User: The target is the multimeric flavodoxin WrbA from Clostridiaceae.

Target sequence: MKCLVIHGSPRRGNTWDVLNLVKEEMKKNGDVEFIDIELRKQGIPSCVGCFNCIMKGENKCPHKDIISNITTKLEKADALIITSPVYSLQVTGLLKDFIDHMSYNFHRPRFFTKKALVITTTAGAGHTDVANYIKKVLHYWGFNYVNTLPIAYRGLELNNKNNERIHKAAKNFMNDLNSNKLHKPSIKSVAMFNIWRGMANEKNKFGSADYDYWNETELNKYPFSPKVEIGILKNGIGNFIYKMMKKHK

Starting minibinder: SKRLESLIIRAIMLFVFASDVDFYDDGPAAIAALSDGLARAAESLETDESDEEFKLRRAYSPLQ

This is the structural model for those sequences.
């Protein structure tokens, strides 16, 4: 299987060390190929706020070539690891620049069969909140399940408790990947899908890009990705939400 | 009725975009978030904001 790794750190420090322990443990639990993208090496500029990616399509982003190199690899991957140290209670500026260029995925979710692990590190605090922020972003992009590993890294060496947490998280993530079983989406996930499915029913509400995506993929025909089982109740709820969101007032 | 439809639309959007419930949680916290979304939707109907304006504002809330 392929696992894309997005490195949010501007340097190879504590976050890099935790990631290497995770990779090592994952290799012990199955066959996996890692594809590493260090964001510091990509030259991603700041988003200019033009909204072209949302309104007209991601191919209209001024920075599309840099971003498409990353997104092509993500689309081919089975899994994602995304990492960030805590900078000023948030992700690094490097990771935020990447996330900003991915905003179109909020409207046009994909990745419904992909699973992720979020790794955050801190010398102090804030690592759980930052991990949950990234988890929420990845859910908006459509990820089937997102695991978190927030680590408080004190001193030059990891303590035994942190090593146990890292080992367990890597093993659990690799076991979930090896199972080939998809997590059943929550009511909130089904609701979000059908909000966008319904709002994309016409071309001019958010431009043509949403309408074209939902029709070309045929995702508009289903209350959730047909690759993922949701059950009878959530199927009905999803279609009800779709019908409500299509209405105009 | 139009008022009921507006309430439902707004409650759904608030549940999805404005609640703190974990996206992977179907438990009691999700039920509480639905109830809170309904109450907040009712409050929003006391404004002159249209359903279209509400949809656009709440859909961009994660980006604002």
């Amino acid at each position: 299987m392929k696992c894309l790794v997005i490195h949010g750190s501007p340097r190879r420090g504590n976050t890099w060390d935790v990631l290497n322990l995770v990779k090592e443990e994952m290799k012990k639990n199955g066959d996996v190929e890692f594809i590493d993208i260090e964001l510091r090496k990509q030259g991603i500029p700041s988003c200019v706020g033009c909204f072209n990616c949302i309104m007209k399509g991601e191919n209209k982003c001024p920075h599309k070539d840099i971003i498409s190199n990353i997104t092509t690899k993500l689309e081919k991957a089975d899994a994602l690891i995304i990492t960030s140290p805590v900078y000023s209670l948030q992700v690094t500026g490097l990771l935020k620049d990447f996330i900003d260029h991915m905003s179109y995925n909020f409207h046009r979710p994909r990745f419904f069969t992909k699973k992720a692990l979020v790794i955050t590190t801190t010398a102090g605090a804030g690592h759980t909140d930052v991990a949950n922020y990234i988890k929420k972003v990845l859910h908006y992009w459509g990820f089937n399940y997102v695991n978190t590993l927030p680590i408080a890294y004190r001193g030059l060496e990891l303590n035994n408790k942190n090593n146990e947490r890292i080992h367990k998280a890597a093993k659990n993530f690799m076991n979930d990947l090896n199972s080939n079983k998809l997590h059943k989406p929550s009511i909130k996930s089904v609701a979000m899908f059908n909000i966008w499915r319904g709002m994309a029913n016409e071309k001019n509400k958010f431009g043509s890009a949403d309408y074209d995506y939902w029709n070309e993929t045929e995702l508009n025909k289903y209350p959730f990705s047909p690759k993922v089982e949701i059950g009878i109740l959530k199927n009905g709820i999803g279609n009800f939400i779709y019908k409500m969101m299509k209405k105009h007032k | 009725s139009k008022r009921l439809e507006s309430l439902i639309i707004r409650a759904i959007m608030l549940f999805v975009f404005a609640s703190d419930v974990d996206f992977y949680d179907d438990g009691p916290a999700a039920i509480a978030a639905l109830s809170d979304g309904l109450a907040r939707a009712a409050e929003s109907l006391e404004t002159d904001e249209s359903d279209e304006e509400f949809k656009l504002r709440r859909a961009y809330s994660p980006l604002q």

Every structure and binding outcome here comes from computation rather than experiment.

Is mutating the binder's Phe15 to Gln an upgrade over the starting design?

Expert: No, it is predicted to be a large downgrade. Phe15, on the binder's first helix, rests against the target's Ile187 and Lys188. With Gln, the binder cannot be placed reliably, so its new contacts are unknown. A polar amide is probably a poor substitute for a ring covering those hydrocarbon surfaces. The starting design remains the parent.

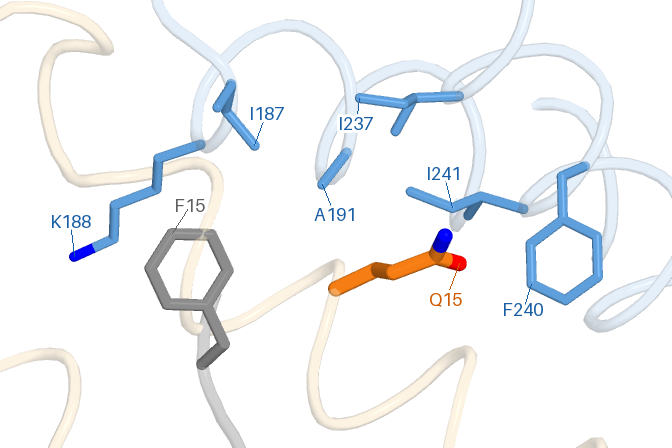
Phe15 to Gln laid onto the parent's pose, with the old side chain gray, the new one orange, and target residues including Ile187 and Lys188 blue. These views use one predicted model apiece and draw its polar contacts as dashes; the text counts only contacts that most of the models share.

User: Does Glu5 to Phe leave the binder's affinity intact?

Expert: No, predicted affinity drops sharply. Glu5, also on the first helix, lies against the target's Met244 and forms a salt bridge with its Lys247. The candidate has no trustworthy pose, but Phe can neither pair with a charge nor form conventional side-chain hydrogen bonds, which may explain the loss.

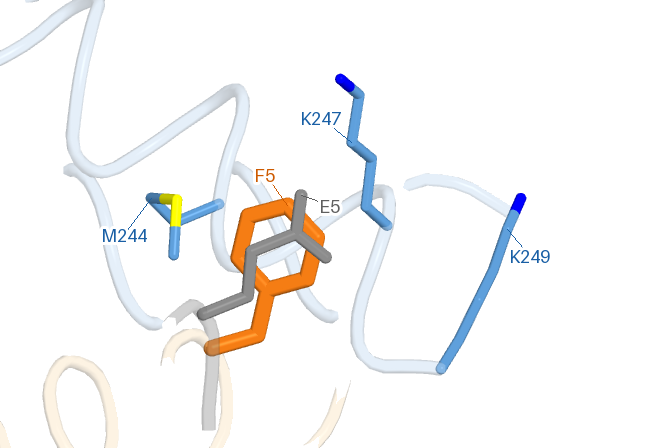
Glu5 to Phe, near target Met244, Lys247 and Lys249.

User: Should a candidate combining Glu5 to Trp, Tyr24 to Phe and Tyr60 to Gln bind worse than the parent?

Expert: Yes, it is expected to bind worse. Trp5 touches target Phe240 and Met244 but gives up the salt bridge. In the binder's loop, Phe24 keeps much of the tyrosine's packing but loses the hydrogen bonds to target His139 and the Phe143 backbone. On the third helix, Gln60 trades contact with target Ile54 and His107 for a hydrogen bond to Tyr140. Any of these losses could contribute.

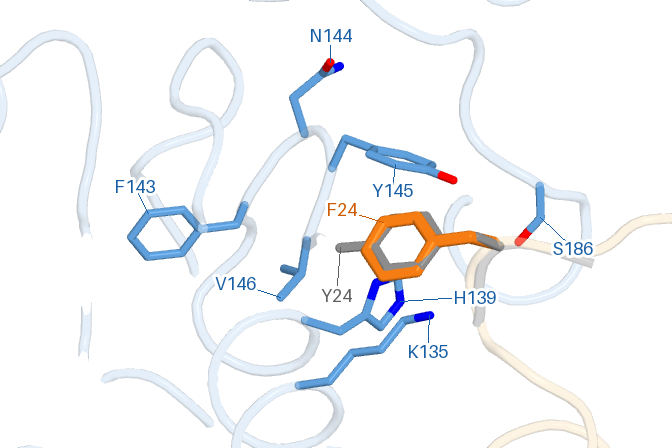
Tyr24 to Phe, among target residues including His139, Phe143 and Tyr145.

User: Does Ser6 to Asp weaken or strengthen the association?

Expert: It weakens it in the predictions. Ser6, on the first helix, has no stable contact with the target, whereas Asp6 hydrogen-bonds to target His248. The binder's Pro62 and Leu63 also gain packing, while its Tyr60 loses contact with target His107. These changes do not clearly explain the decline.

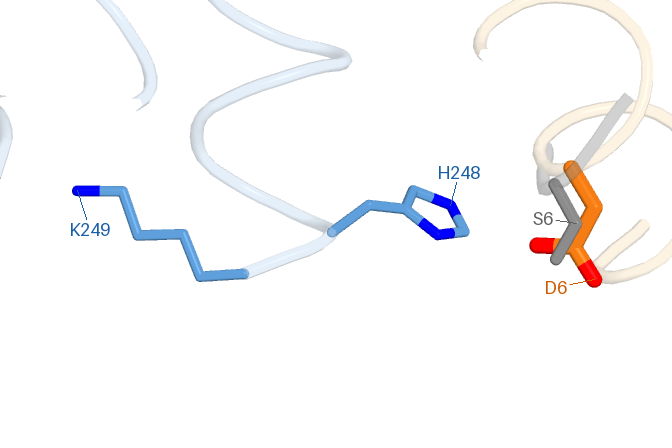
Ser6 to Asp, beside target His248 and Lys249.

User: Evaluate how Ser35 to Ala affects the binder compared with the parent.

Expert: It is predicted to outperform the parent, and takes its place. Neither residue at this second-helix position holds a contact with the target. Elsewhere, the binder's Pro62 shifts from target Phe106 to Phe51, and its Leu63 picks up target Phe51 and Phe206. Alanine favors helices more than serine does, so the benefit may come indirectly through the fold.

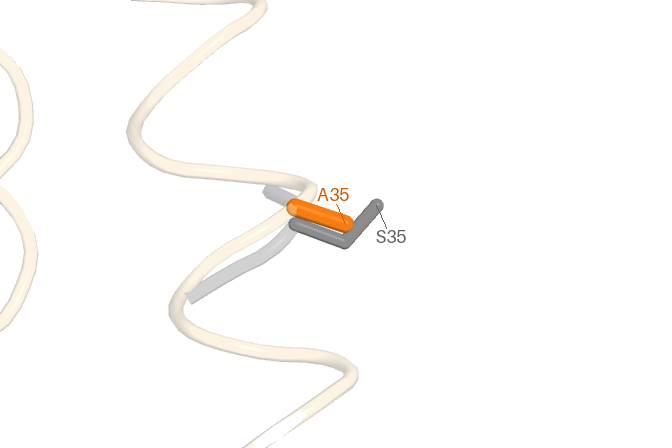
Ser35 to Ala, with no target residue close enough to draw.

User: Does Phe23 to Pro enhance binding?

Expert: Yes, modelled binding improves, and this candidate becomes the parent. In the binder's loop, Phe23 touches target His139, Tyr140, Lys188, Ser189 and Met192, with backbone hydrogen bonds to Ser186 and Ser189. Pro23 keeps only the His139 contact and the Ser186 bond, while the binder's Phe17 gains contact with target Tyr140. Proline restricts the backbone and may hold the loop in a favorable shape, outweighing the lost packing.

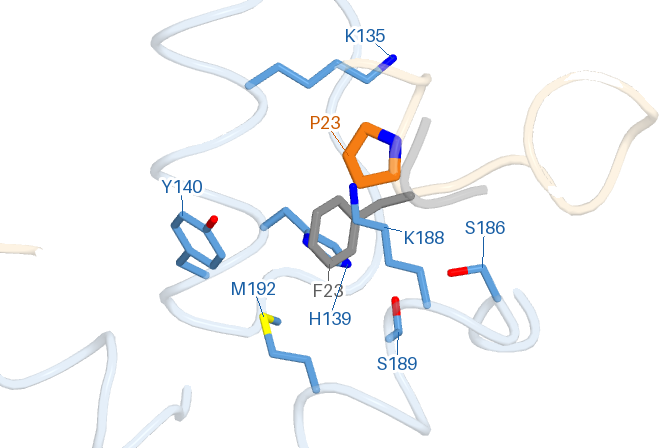
Phe23 to Pro, with target residues including His139, Tyr140 and Ser186.

User: Is Ala29 to Gly an upgrade over the parent?

Expert: No, it is computed to be a sideways move, so Ala29 stays. This second-helix position makes no lasting target contact with either residue. Glycine often destabilizes helices, but no cost is apparent here.

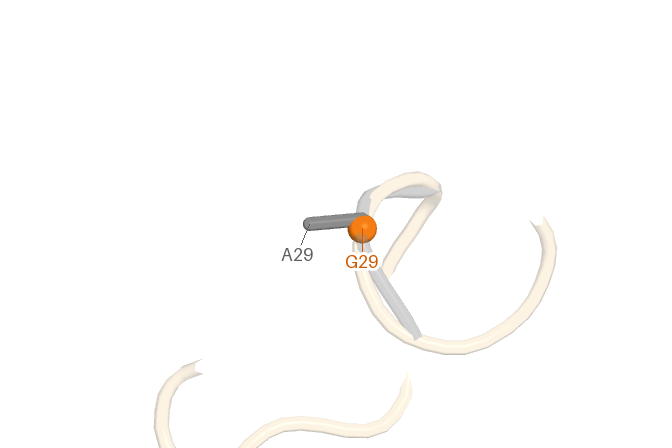
Ala29 to Gly, with no target residue near enough to show.

User: Do Gly37 to Ala, Arg58 to Met and Pro62 to Glu together leave affinity intact?

Expert: Predicted affinity actually increases, and all three mutations pass into the new parent. Pro62, on the third helix, has no stable target contact in the outgoing parent, while Glu62 lies against target Phe51 and Ile54 and hydrogen-bonds to His107. Binder positions 37 and 58, on the second and third helices, hold no target contacts before or after. The Glu62 contacts are a plausible cause, but replacing glycine and proline may also steady the helices, and no mutation can be credited alone.

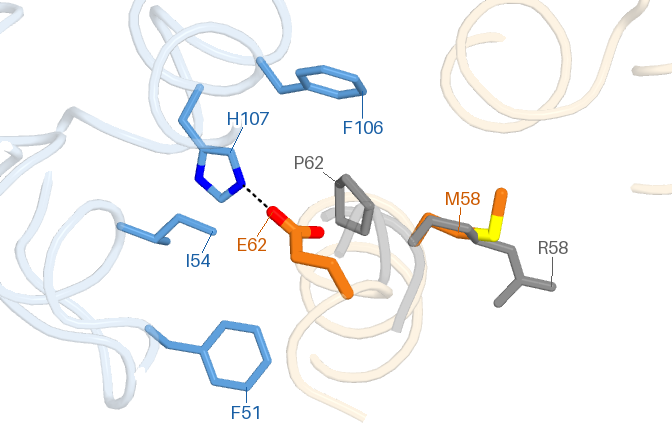
Pro62 to Glu and Arg58 to Met, with target Phe51, Ile54, Phe106 and His107.

User: Should the Lys2 to Arg candidate bind worse than the parent?

Expert: No, it is expected to bind about the same. Lys2, at the start of the first helix, sits near the like charge of target Lys249. Arg2 makes no persistent contact and is still positive, so the swap probably changes little. The parent keeps Lys2.

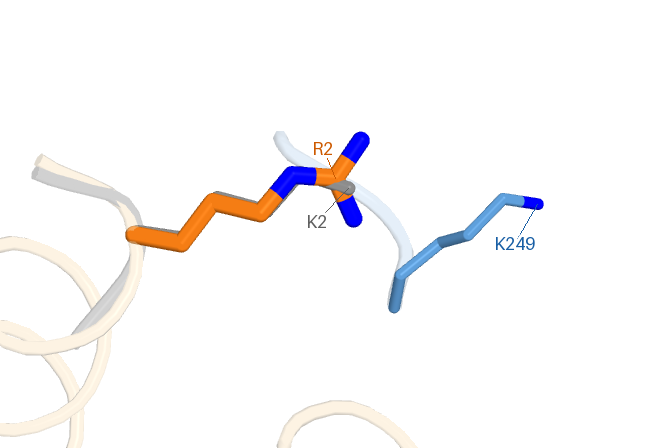
Lys2 to Arg, with target Lys249.

User: Does combining Ile8 to Tyr, Tyr24 to Val and Asp26 to Lys weaken or strengthen the association?

Expert: It greatly weakens the modelled association. On the first helix, Tyr8 touches target Phe240 and Met244, just as Ile8 does. The loop changes more. Tyr24 lies against target Lys135, His139 and Phe143 through Val146 and bonds to the Phe143 backbone, whereas Val24 reaches only target Ile187. Asp26 bonds to the target's Ile187 backbone and pairs with its Lys234, whereas Lys26 holds no contact. Losing both loop anchors is the likely cause, though the mutations' effects cannot be separated.

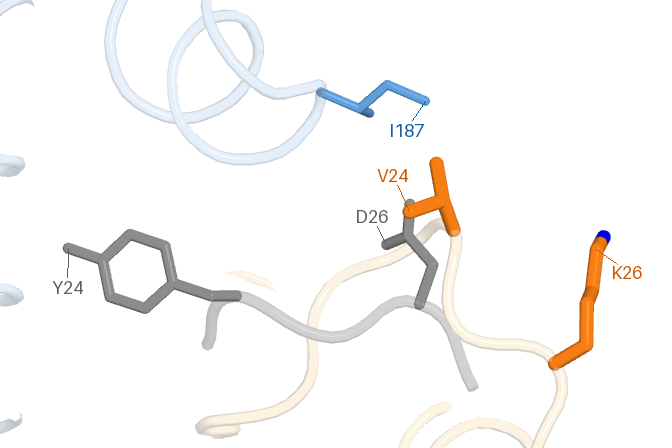
Tyr24 to Val and Asp26 to Lys near target Ile187, with the old binder laid onto the new pose.

User: How does Asp26 to Phe compare with the parent?

Expert: It is predicted to underperform by a wide margin, and no dependable pose emerges. Asp26 nestles against target Ser186 and Ile187, with its hydrogen bond to the Ile187 backbone and its salt bridge to Lys234. A phenyl ring can supply neither polar interaction, which suggests that this loop position needs a small, negatively charged side chain.

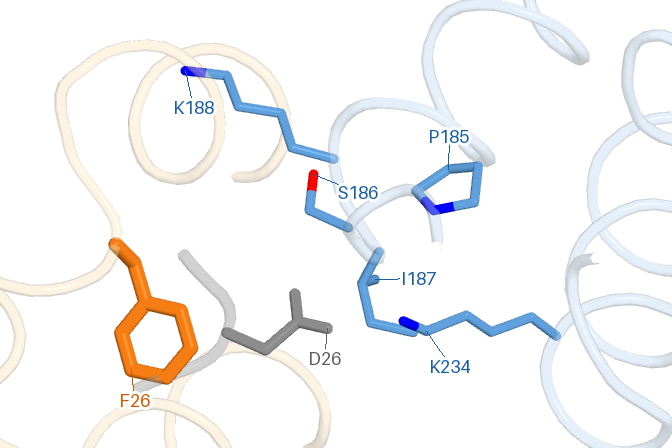
Asp26 to Phe laid onto the parent's pose, with target residues including Ser186, Ile187 and Lys234.

User: Do Phe17 to Tyr, Ala59 to Phe and Glu62 to Trp together enhance binding?

Expert: No, they reduce predicted binding. Phe17, on the first helix, sits against target Tyr140, Ile195 and Trp196; Tyr17 keeps only the Tyr140 packing and hydrogen-bonds to Trp196. On the third helix, Phe59 adds target Ile195 to alanine's contacts with Trp196 and Met199. Trp62 touches target Ile54, Ser103 and Phe106, but loses Phe51 and the His107 bond. The larger side chains may fit less well, though none can be singled out.

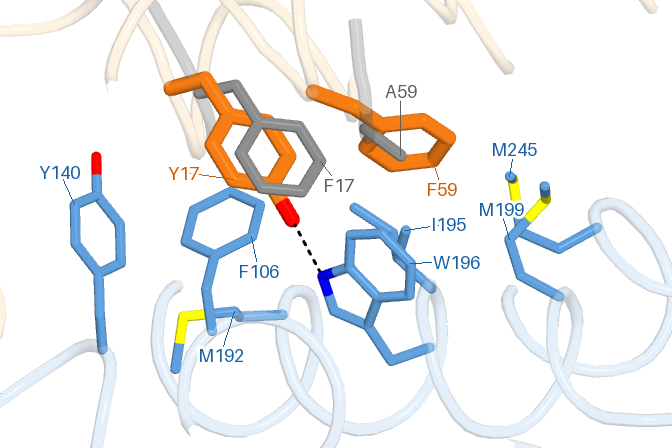
Phe17 to Tyr and Ala59 to Phe, with target residues including Tyr140, Ile195, Trp196 and Met199.

User: Is Glu5 to Tyr an upgrade over the parent?

Expert: No, the prediction is a sideways move, and Glu5 stays. Tyr5 loses the salt bridge to target Lys247, but still touches Met244 and Lys247 and hydrogen-bonds to their backbones. Given the poor result for Phe, albeit in an earlier parent, this position seems to need a polar link more than a charge.

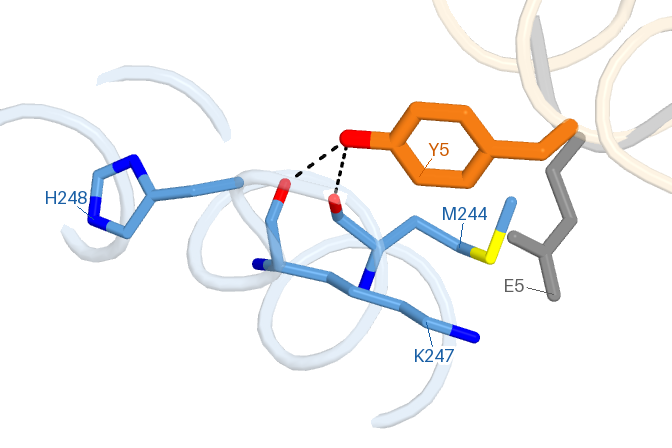
Glu5 to Tyr, beside target Met244, Lys247 and His248.

User: Does Pro23 to Thr leave affinity intact?

Expert: No, computed affinity drops. Thr23 retains proline's contacts and adds packing against target Lys188 and hydrogen bonds to His139 and Ser189. However, packing is lost between binder Phe17 and target Tyr140, binder Tyr24 and target Phe143, and binder Asp26 and target Ile187. Proline's value may lie in positioning these neighbors.

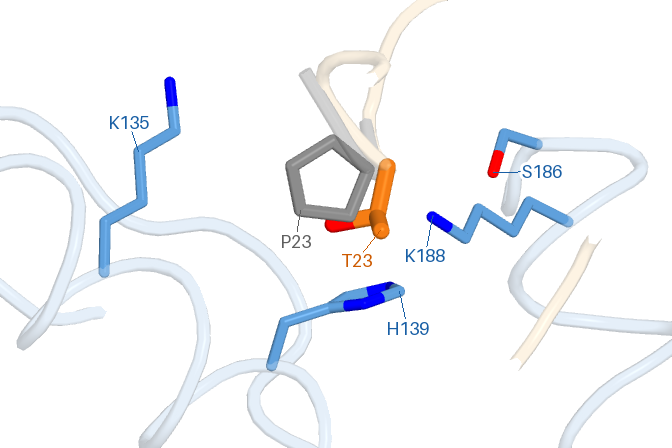
Pro23 to Thr, with target Lys135, His139, Ser186 and Lys188.

User: Should Pro23 to Phe bind worse than the parent?

Expert: Yes, the reversion is predicted to bind worse, so Pro23 stays. Phe23 regains target Tyr140, Lys188 and Met192 and the backbone bond to Ser189, but the binder's Phe17, Tyr24 and Asp26 lose the same packing as with Thr. Two very different replacements sharing this cost supports the idea that proline shapes the loop.

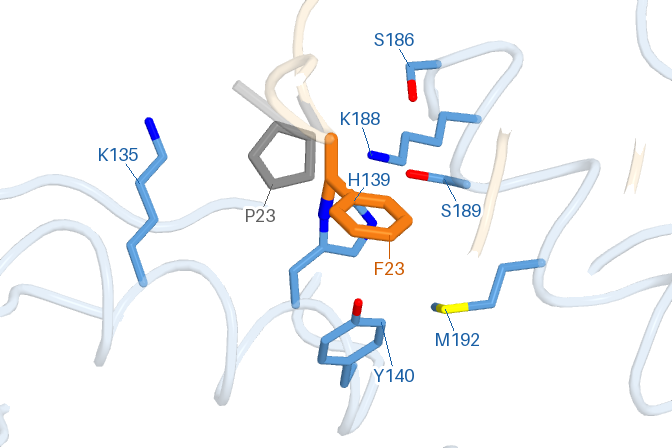
Pro23 to Phe, with target residues including His139, Tyr140, Lys188 and Met192.

User: Which design is best overall?

Expert: The one carrying Phe23 to Pro, Ser35 to Ala, Gly37 to Ala, Arg58 to Met and Pro62 to Glu. It is predicted to bind far better than the starting design, and its interface is modelled with confidence.

Final sequence: SKRLESLIIRAIMLFVFASDVDPYDDGPAAIAALADALARAAESLETDESDEEFKLRMAYSELQ

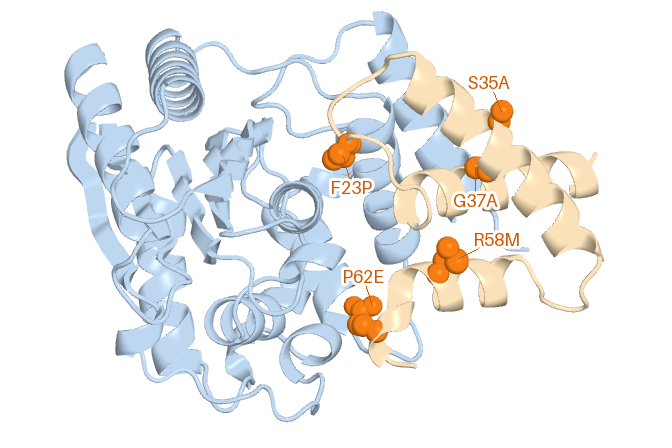
The whole final complex, with the target pale blue, the binder pale orange, and side chains that differ from the start as orange spheres.

User: What does this target want from a binder?

Expert: The predictions favor a nonpolar face on the first helix, with Phe15 against target Ile187 and Lys188. The binder's Ile8, Ile9, Ile12, Met13, Val16 and Phe17 cover the surface around target Ile195, Met244 and Met245, though none is varied alone. At the edge, binder position 5 suits Glu or Tyr, each making a polar link to target Lys247.

In the binder's loop, they favor a rigid Pro23, a Tyr24 that both packs and bonds to the target's Phe143 backbone, and an acidic Asp26 facing target Lys234. On the third helix, the best model has a small Ala59, an aromatic Tyr60 and a Glu62 bonded to target His107, although that evidence comes from combined mutations. Away from the interface, helix-friendly Ala is preferred to Ser at binder position 35.

The predictions argue against Gln at binder position 15, Phe at 5, Asp at 6, and replacing Pro23 or Asp26. They also discourage adding contacts at one residue at the expense of its neighbors' packing.